Client: The target is a copper-binding protein from Hydrogenophaga: MNRCPTPGQRLRRITLAALALASVTLWPAAQAQTLHRMFPGKALRGTLVVLQPPVITMDGVQNRLAPGSRIRATNNLMVLSGTVVGQELTVNYVLTPDGQVHDVWILTDIEAAEKRPRAADLSN

The starting nanobody, numbered sequentially: QVQLVESGGGSVQAGGSLRLSCAASGRTISTYRMAWFRQAPGKERENVAVIFSKGGGTYYAESVKGRFTISRDNAKNTVYLQMNSLKPEDTAVYYCAAVDGTRPGGGPYNPYAYWGQGTQVTVSS

Folding the sequences together gives this model.
């Protein structure tokens, strides 16, 4: 006949689902958090622009993302370099021994407040 | 291990000033990143100020910029939070936190390994 349950039928089909969704929305995922990551002491500060992966500029100087390079967003999740093409990103980064860019962290406001040398500061 | 003890909290009228102290023991904190957090009733704990290790500078939450100053006295192994022009919205428990500045990499949310027990600040209108 119709799909409506009779009065007094078990509550587990309808009301619990609505309450469970409300409870999940209050968990930490609904709370924005600013990361306070620690970075290697050798990490440098830079302005990264991804041109056409793996080609980049760091502080306006052309370089490359090394094989196996990792870019992490402000939430510490990995991002694909192709998704950030053309954006000016404030980062901390680590070079390979050959001078290519390997580890990259896109900074939060707290992290960017820490003073760190840029590559040009070291060559002088 | 590092132990942190906050002091200097209390009650003050709006517009007043307080200075919080965070005395560290167990290890010298001169190379540590030190921070102040606060938590008001029913709210999440929030970062108020950070002092980075060795020339790394400072950070302030927007709500306290120009009113609060974080500083370090390495001779006393102590970090301070000078709070001026206090507002009722600054009412909270204030916590000192620390992490060894020599640790590599990034943590997921909050890298601070050492926390004080907190000191109450109450600002009446």
């Amino acid at each position: 006949m119709n799909r409506c349950p009779t009065p007094g039928q078990r509550l587990r089909r309808i009301t619990l689902a609505a309450l469970a969704l409300a409870s999940v929305t209050l968990w930490p995922a609904a709370q924005a958090q600013t990361l306070h990551r620690m970075f290697p002491g050798k990490a440098l500060r830079g302005t990264l622009v991804v041109l056409q992966p793996p080609v980049i500029t760091m502080d306006g100087v052309q370089n490359r993302l090394a094989p196996g390079s990792r870019i992490r967003a402000t939430n510490n999740l990995m991002v694909l370099s192709g998704t950030v093409v053309g954006q000016e990103l404030t980062v901390n980064y680590v070079l390979t021994p050959d001078g290519q860019v390997h580890d990259v962290w896109i900074l939060t406001d707290i992290e960017a407040a820490e003073k760190r040398p840029r590559a040009a500061d070291l060559s002088n | 291990q590092v132990q942190l003890v906050e002091s200097g909290g209390g009650s003050v009228q709006a517009g007043g000033s307080l200075r919080l102290s965070c005395a560290a023991s167990g290890r010298t904190i001169s190379t540590y990143r030190m921070a102040w957090f606060r938590q008001a009733p029913g709210k999440e704990r929030e970062n108020v100020a950070v002092i980075f290790s060795k020339g790394g500078g400072t950070y302030y939450a927007e709500s306290v910029k120009g009113r609060f100053t974080i500083s370090r006295d390495n001779a006393k192994n102590t970090v301070y939070l000078q709070m001026n022009s206090l507002k009722p919205e600054d009412t909270a428990v204030y916590y000192c936190a620390a992490v060894d500045g020599t640790r590599p990499g990034g943590g997921p949310y909050n890298p601070y390994a050492y926390w004080g027990q907190g000191t109450q600040v109450t600002v009446s209108s």

Consultant: All structures and effects here come from a prediction model, and real binding may differ.

Client: Could Phe52→Ala cost the binder some of its grip?

Consultant: Yes, the predicted grip loosens sharply. Phe52, in CDR2, rests against the target's Ile110, Ala113 and Glu114. Alanine leaves the binder without a reliable placement, probably because a methyl group cannot cover that patch.

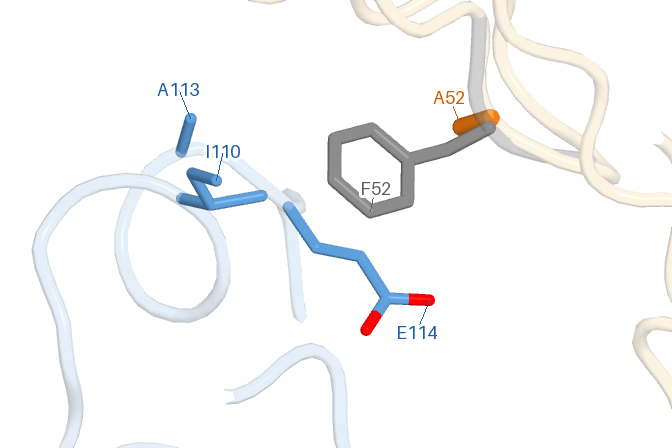
Phe52→Ala by the target's Ile110, Ala113 and Glu114, with the old side chain gray, the new one orange and target residues blue. These views use one predicted model apiece and draw its polar contacts as dashes; some don't hold up in repeat predictions, and the text doesn't count them.

Client: After Gly106→Trp, does binding go down?

Consultant: Yes, it is predicted to go down. In CDR3, Gly106 forms a backbone-to-backbone hydrogen bond with the target's Met38. Tryptophan leans on Met38 instead and the binder shifts, suggesting that side-chain contact is a poor substitute for that bond.

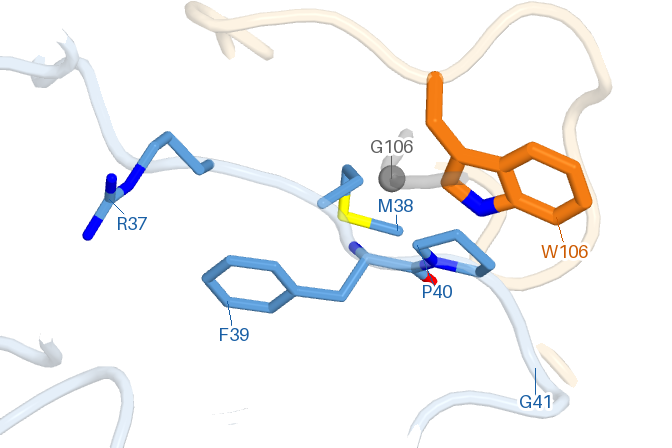
Gly106→Trp near the target's Arg37 to Gly41.

Client: Is binding lost with Tyr59→Phe/Gly105→Tyr/Tyr112→Gly?

Consultant: Yes, modelled binding declines steeply, and no clear pose emerges. In the template, Tyr59 of CDR2 lies against the target's Asp109, Ile110 and Ala113. In CDR3, Gly105 pairs with the target's Met38 backbone and Tyr112 hydrogen-bonds to its His36. Any of these mutations could be responsible.

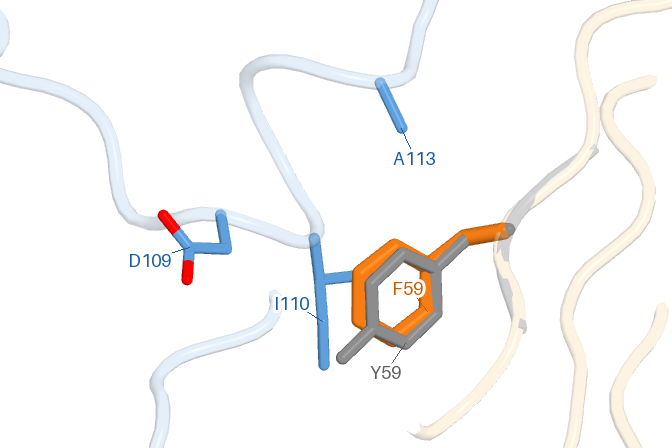
Tyr59→Phe beside the target's Asp109, Ile110 and Ala113.

Client: Could Phe52→Leu/Gly55→Lys/Gly105→Phe weaken the hold?

Consultant: Yes, the expected hold is far weaker, with no dependable pose. Gly55 in CDR2 only grazes the target's Lys115, though a lysine there could bring like charges together. The mutant also gives up the ring at 52 and the flexible glycine at 105, so the cause is unresolved.

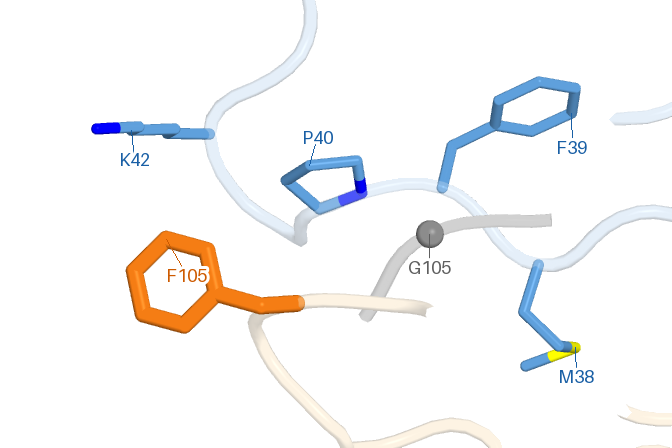
Gly105→Phe near the target's Met38, Phe39, Pro40 and Lys42.

Client: Does binding drop after Arg33→Lys/Tyr59→Leu/Pro108→Tyr?

Consultant: Yes, it drops a long way in the prediction, and the placement becomes uncertain. Arg33 in CDR1 hydrogen-bonds to the backbone of the target's His36 and Arg37, which lysine may bridge less well. But position 59 also loses its ring, and tyrosine adds bulk where Pro108 in CDR3 skims the target's Leu35.

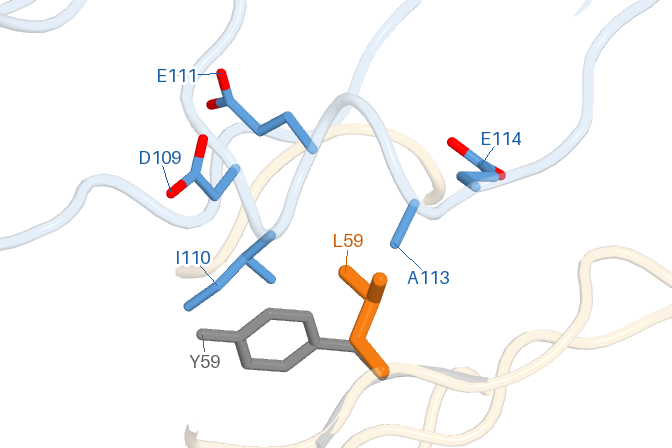
Tyr59→Leu near the target's Asp109, Ile110, Ala113 and Glu114.

Client: Is binding lost with Tyr112→Arg?

Consultant: Yes, predicted binding declines. Tyrosine both touches and hydrogen-bonds to the target's His36, while arginine finds no lasting partner. The binder moves, gaining contacts around the target's Leu35 to Phe39, but its Tyr59 leaves Ala113 and its Tyr109 leaves Leu35. The tyrosine seems to help seat CDR3.

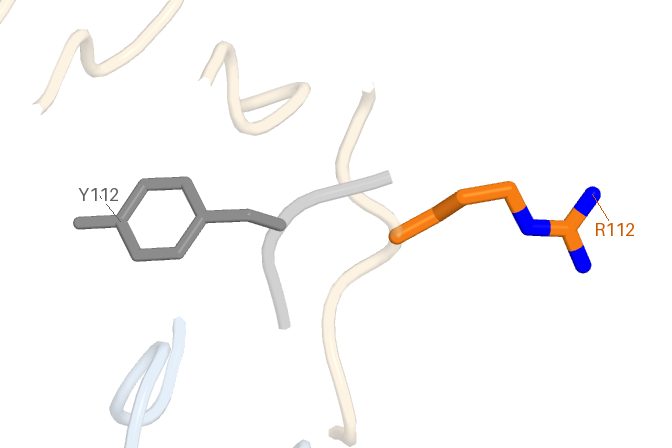
Tyr112→Arg, with no target residue close enough to draw.

Client: Could Val99→Phe loosen the grip?

Consultant: Yes, the computed grip loosens greatly. Val99 in CDR3 sits against the target's Met38, and phenylalanine reaches His36 too. The binder shifts, its Pro111 leaves His36, and its Arg33 bonds to that histidine's side chain instead of its backbone. The ring may be too large here.

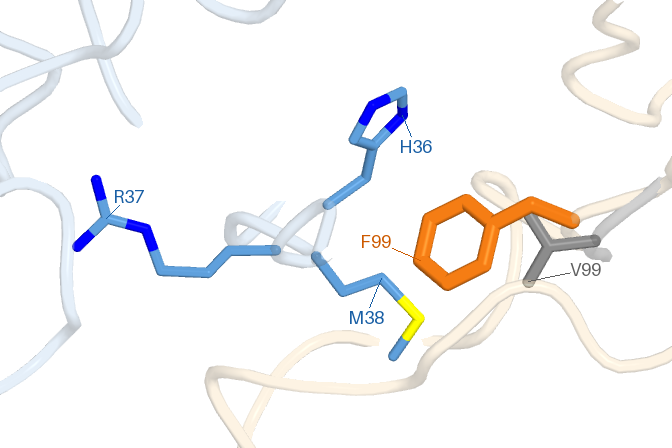
Val99→Phe by the target's His36, Arg37 and Met38.

Client: With Phe52→Asp, does binding go down?

Consultant: Yes, far down in the model, with no credible pose. Aspartate removes the ring, as alanine does, and brings a negative charge toward the target's nonpolar Ile110 and acidic Glu114, a likely mismatch.

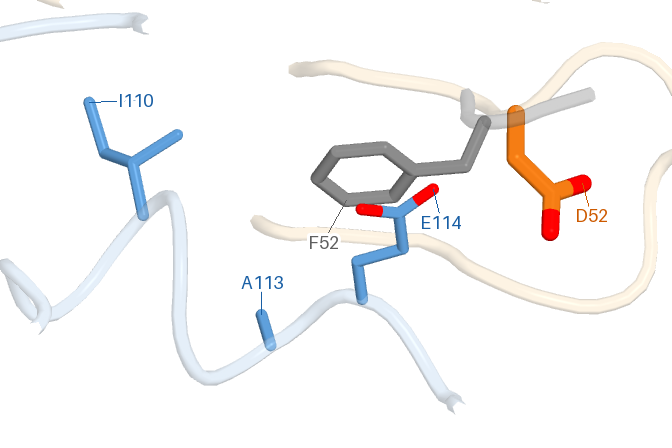
Phe52→Asp facing the target's Ile110, Ala113 and Glu114.

Client: Does Phe52→Pro/Gly107→Ser/Tyr109→Trp sacrifice binding?

Consultant: Yes, expected binding falls heavily and the pose is unresolved. In CDR3, Gly107 brushes the target's Leu35, Arg37 and Met38, and Tyr109 rests on Leu35. Losing Phe52 could be enough to explain this, so the mutant says little about the other positions.

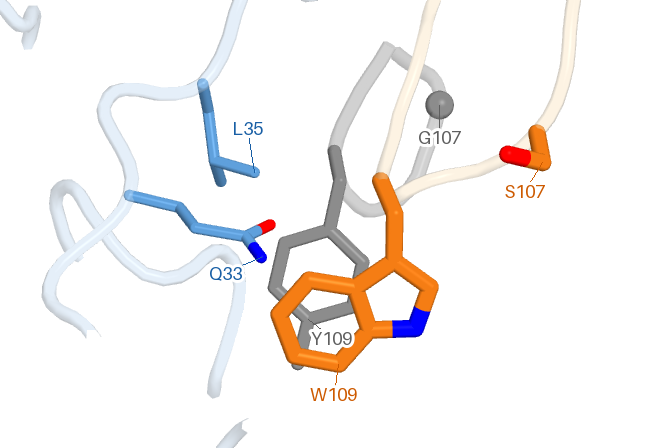
Tyr109→Trp and Gly107→Ser near the target's Gln33 and Leu35.

Client: Could Gly105→Ile cost the binder some grip?

Consultant: Yes, much of its predicted grip, and no trustworthy pose remains. Gly105 meets the target's Met38 backbone to backbone. A bulky side chain may crowd that approach or restrict the loop, which also fits the tyrosine and phenylalanine mutants at 105.

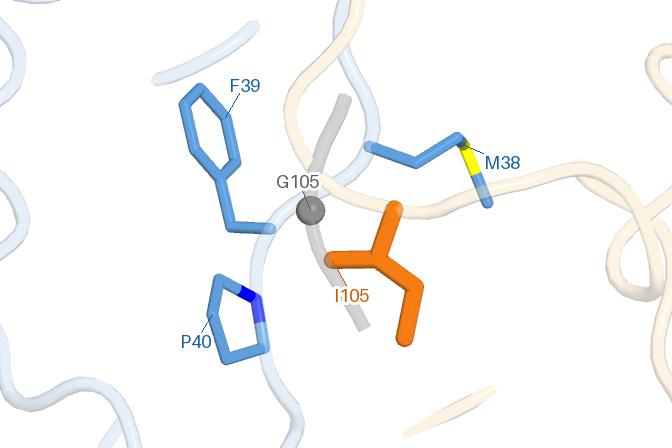
Gly105→Ile beside the target's Met38, Phe39 and Pro40.

Client: After Tyr59→Trp/Gly101→Trp/Pro108→Thr, does binding go down?

Consultant: No, predicted binding goes up greatly, and this becomes the template. Trp59 keeps the target's Ile110 and Ala113 but leaves Asp109. Gly101 in CDR3 grazes the target's Met38, whereas Trp101 has no consistent contact. The binder's Thr108 lightly touches the target's His36 to Met38 and Asn76.

The binder also resettles. Its framework joins in, with Phe37 against the target's Thr34 and Asn47 making a backbone hydrogen bond to Gln33. Its Val99 gains contact with the target's His36, while Arg33 and Tyr112 lose their hydrogen bonds there and Pro111 moves off. The new seating may explain the gain, but no single mutation can be credited.

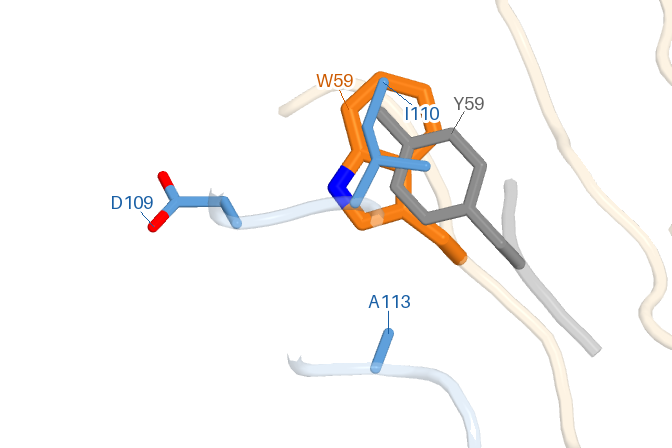
Tyr59→Trp by the target's Asp109, Ile110 and Ala113.

Client: Is binding lost with Asn110→His?

Consultant: No, modelled binding is gained, and the template now includes His110. Asparagine and histidine at this CDR3 position make the same backbone-mediated hydrogen bonds with the target's His36, so the contacts don't explain the improvement.

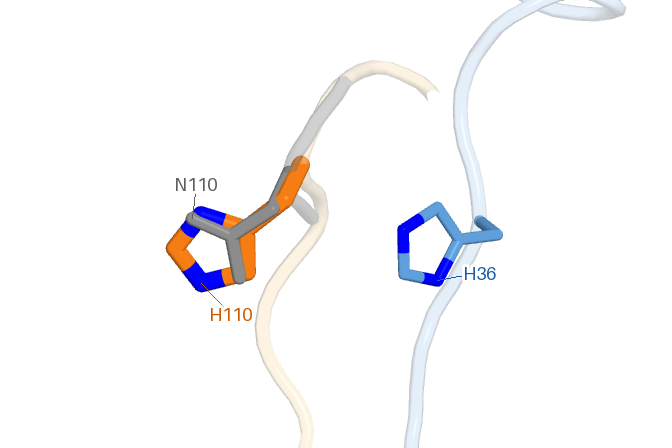
Asn110→His next to the target's His36.

Client: Could Val99→Gln/Asp100→Gly/Tyr109→Phe weaken the hold?

Consultant: Yes, the predicted hold weakens greatly. Gln99 still touches the target's His36 and Met38, and position 100 stays at the edge of Met38. In this template, Tyr109 nestles between the target's Leu35 to Arg37 and Thr74 to Asn76, hydrogen-bonding to the Thr74 backbone. Phenylalanine lacks the hydroxyl for that bond, and the binder's Gly107 also loses its bond to the target's Trp105. Those losses are plausible causes, though the mutations are not separated.

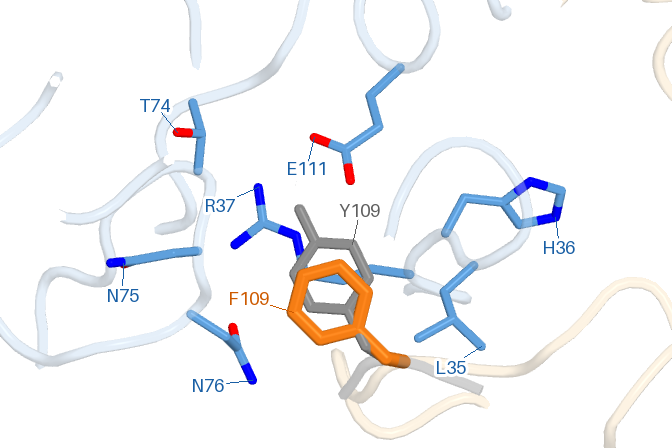
Tyr109→Phe among the target's Leu35 to Arg37 and Thr74 to Asn76.

Client: Does binding go down after Tyr109→Trp alone?

Consultant: Yes, it is expected to go down sharply. Tryptophan keeps most of the packing but loses the target's Thr74. The binder's Gly107 again lets go of the target's Trp105, and its Arg33 releases Arg37, despite new contacts with Met38. Together with phenylalanine, this suggests the site needs tyrosine's hydroxyl as well as a ring.

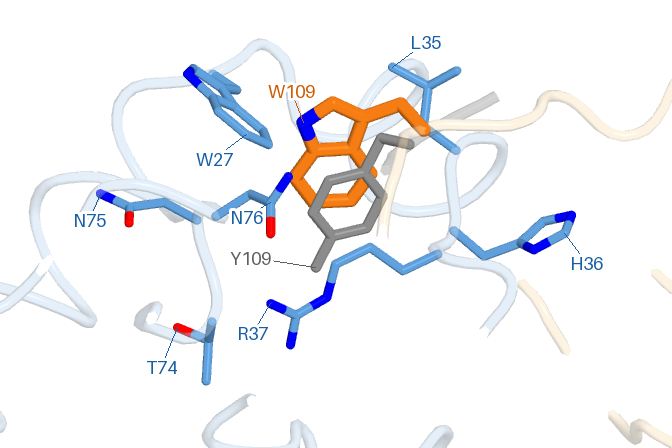
Tyr109→Trp among the target's Trp27, Leu35 to Arg37 and Thr74 to Asn76.

Client: Is binding lost with Gly56→Gln/Asp100→Met/Thr108→Gln?

Consultant: Yes, computed binding declines steeply. In CDR2, Gln56 keeps glycine's backbone bond to the target's Lys115 and adds contact with Glu114, but the binder's Met100 and Gln108 lose their predecessors' light contacts. The pose shifts, and both Gly106 and Gly107 lose their backbone pairing with the target's Met38. That probably matters, whichever mutation causes it.

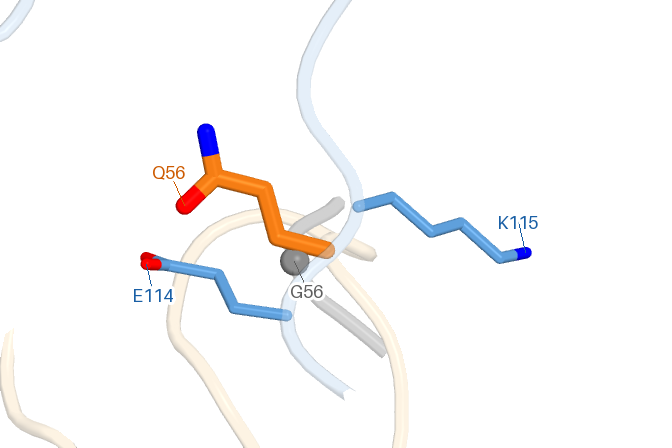
Gly56→Gln beside the target's Glu114 and Lys115.

Client: Could Gly57→Tyr loosen the grip?

Consultant: Yes, the modelled grip loosens a great deal. Gly57 in CDR2 hardly reaches the target's Lys115. Tyrosine presses against it, but neighbouring Gly56 loses its backbone bond to that lysine, apparently a poor trade.

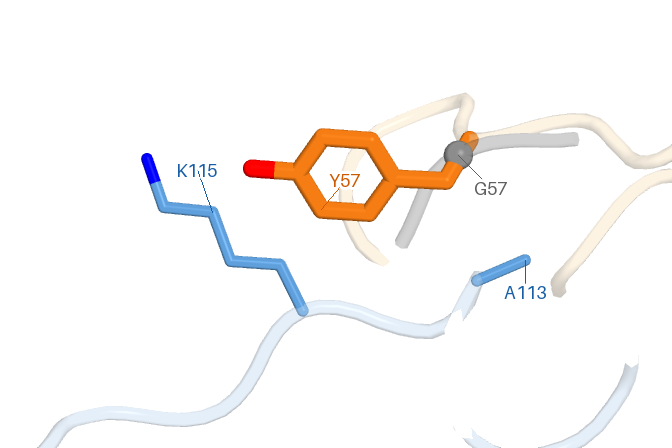
Gly57→Tyr near the target's Ala113 and Lys115.

Client: After Thr58→Ile, does binding go down?

Consultant: No, it stays about level in the prediction, and the template keeps Thr58. Either side chain only skims the target's Ala113, which may explain this CDR2 position's tolerance. New contacts from the binder's Arg33 to the target's His36, and from Val50 to Ile110, bring no clear benefit.

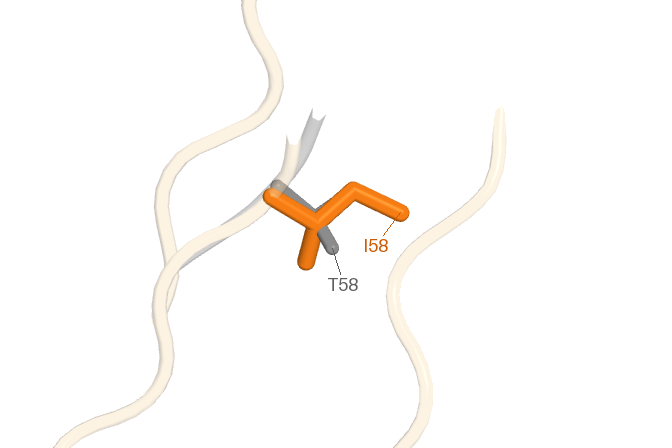
Thr58→Ile, with no target residue near enough to show.

Client: Is binding lost with Phe52→Arg/Gly106→Trp/Tyr112→Asn?

Consultant: Yes, predicted binding falls heavily, leaving no reliable pose. The mutant alters Phe52 on the target's Ile110 patch, Gly106 at its Met38, and Tyr112, which now lies against its Thr34 and His36. Single mutations at each position hurt the starting design, so all may contribute.

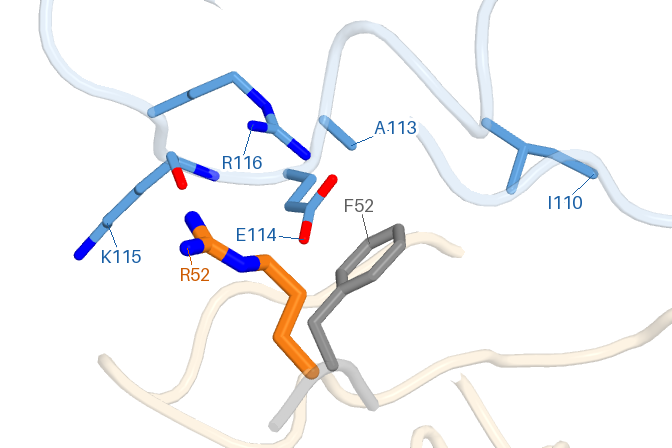
Phe52→Arg near the target's Ile110 and Ala113 to Arg116.

Client: Which design comes out best overall?

Consultant: The one carrying Tyr59→Trp/Gly101→Trp/Pro108→Thr/Asn110→His. It is predicted to bind far better than the start, with a confidently modelled interface.

Its sequence is: QVQLVESGGGSVQAGGSLRLSCAASGRTISTYRMAWFRQAPGKERENVAVIFSKGGGTWYAESVKGRFTISRDNAKNTVYLQMNSLKPEDTAVYYCAAVDWTRPGGGTYHPYAYWGQGTQVTVSS

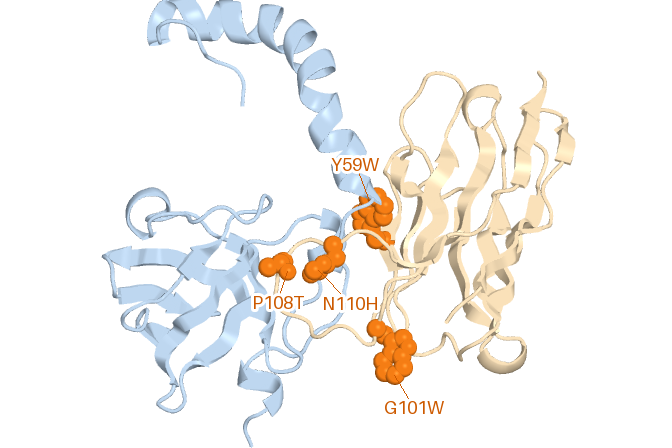
The final complex, with the target pale blue, the binder pale orange and the mutated side chains as orange spheres.

Client: What does this target want from a binder?

Consultant: The predictions favor engaging two main areas. Along the target's Gln33 to Met38, they favor close backbone pairing: glycines at binder positions 105 to 107, histidine over asparagine at 110, and Arg33 reaching the target's Arg37 backbone. They also favor compact Val99 against the target's His36 and Met38, Tyr112 against Thr34 and His36, and Tyr109 with its hydroxyl available to Thr74. Framework residues Phe37, Asn47 and Trp115 meet the start of that stretch.

On the target's Ile110 to Lys115, they favor aromatic cover from Phe52 and Trp59, with glycines at 56 and 57 allowing the backbone bond to Lys115. Trp59 is supported only in combination with Trp101 and Thr108.

They argue against small or charged replacements for Phe52, bulk at binder positions 57, 99, 105 and 106, and other rings at 109. Extra side-chain contact is repeatedly predicted not to pay when it costs a hydrogen bond to the target's backbone.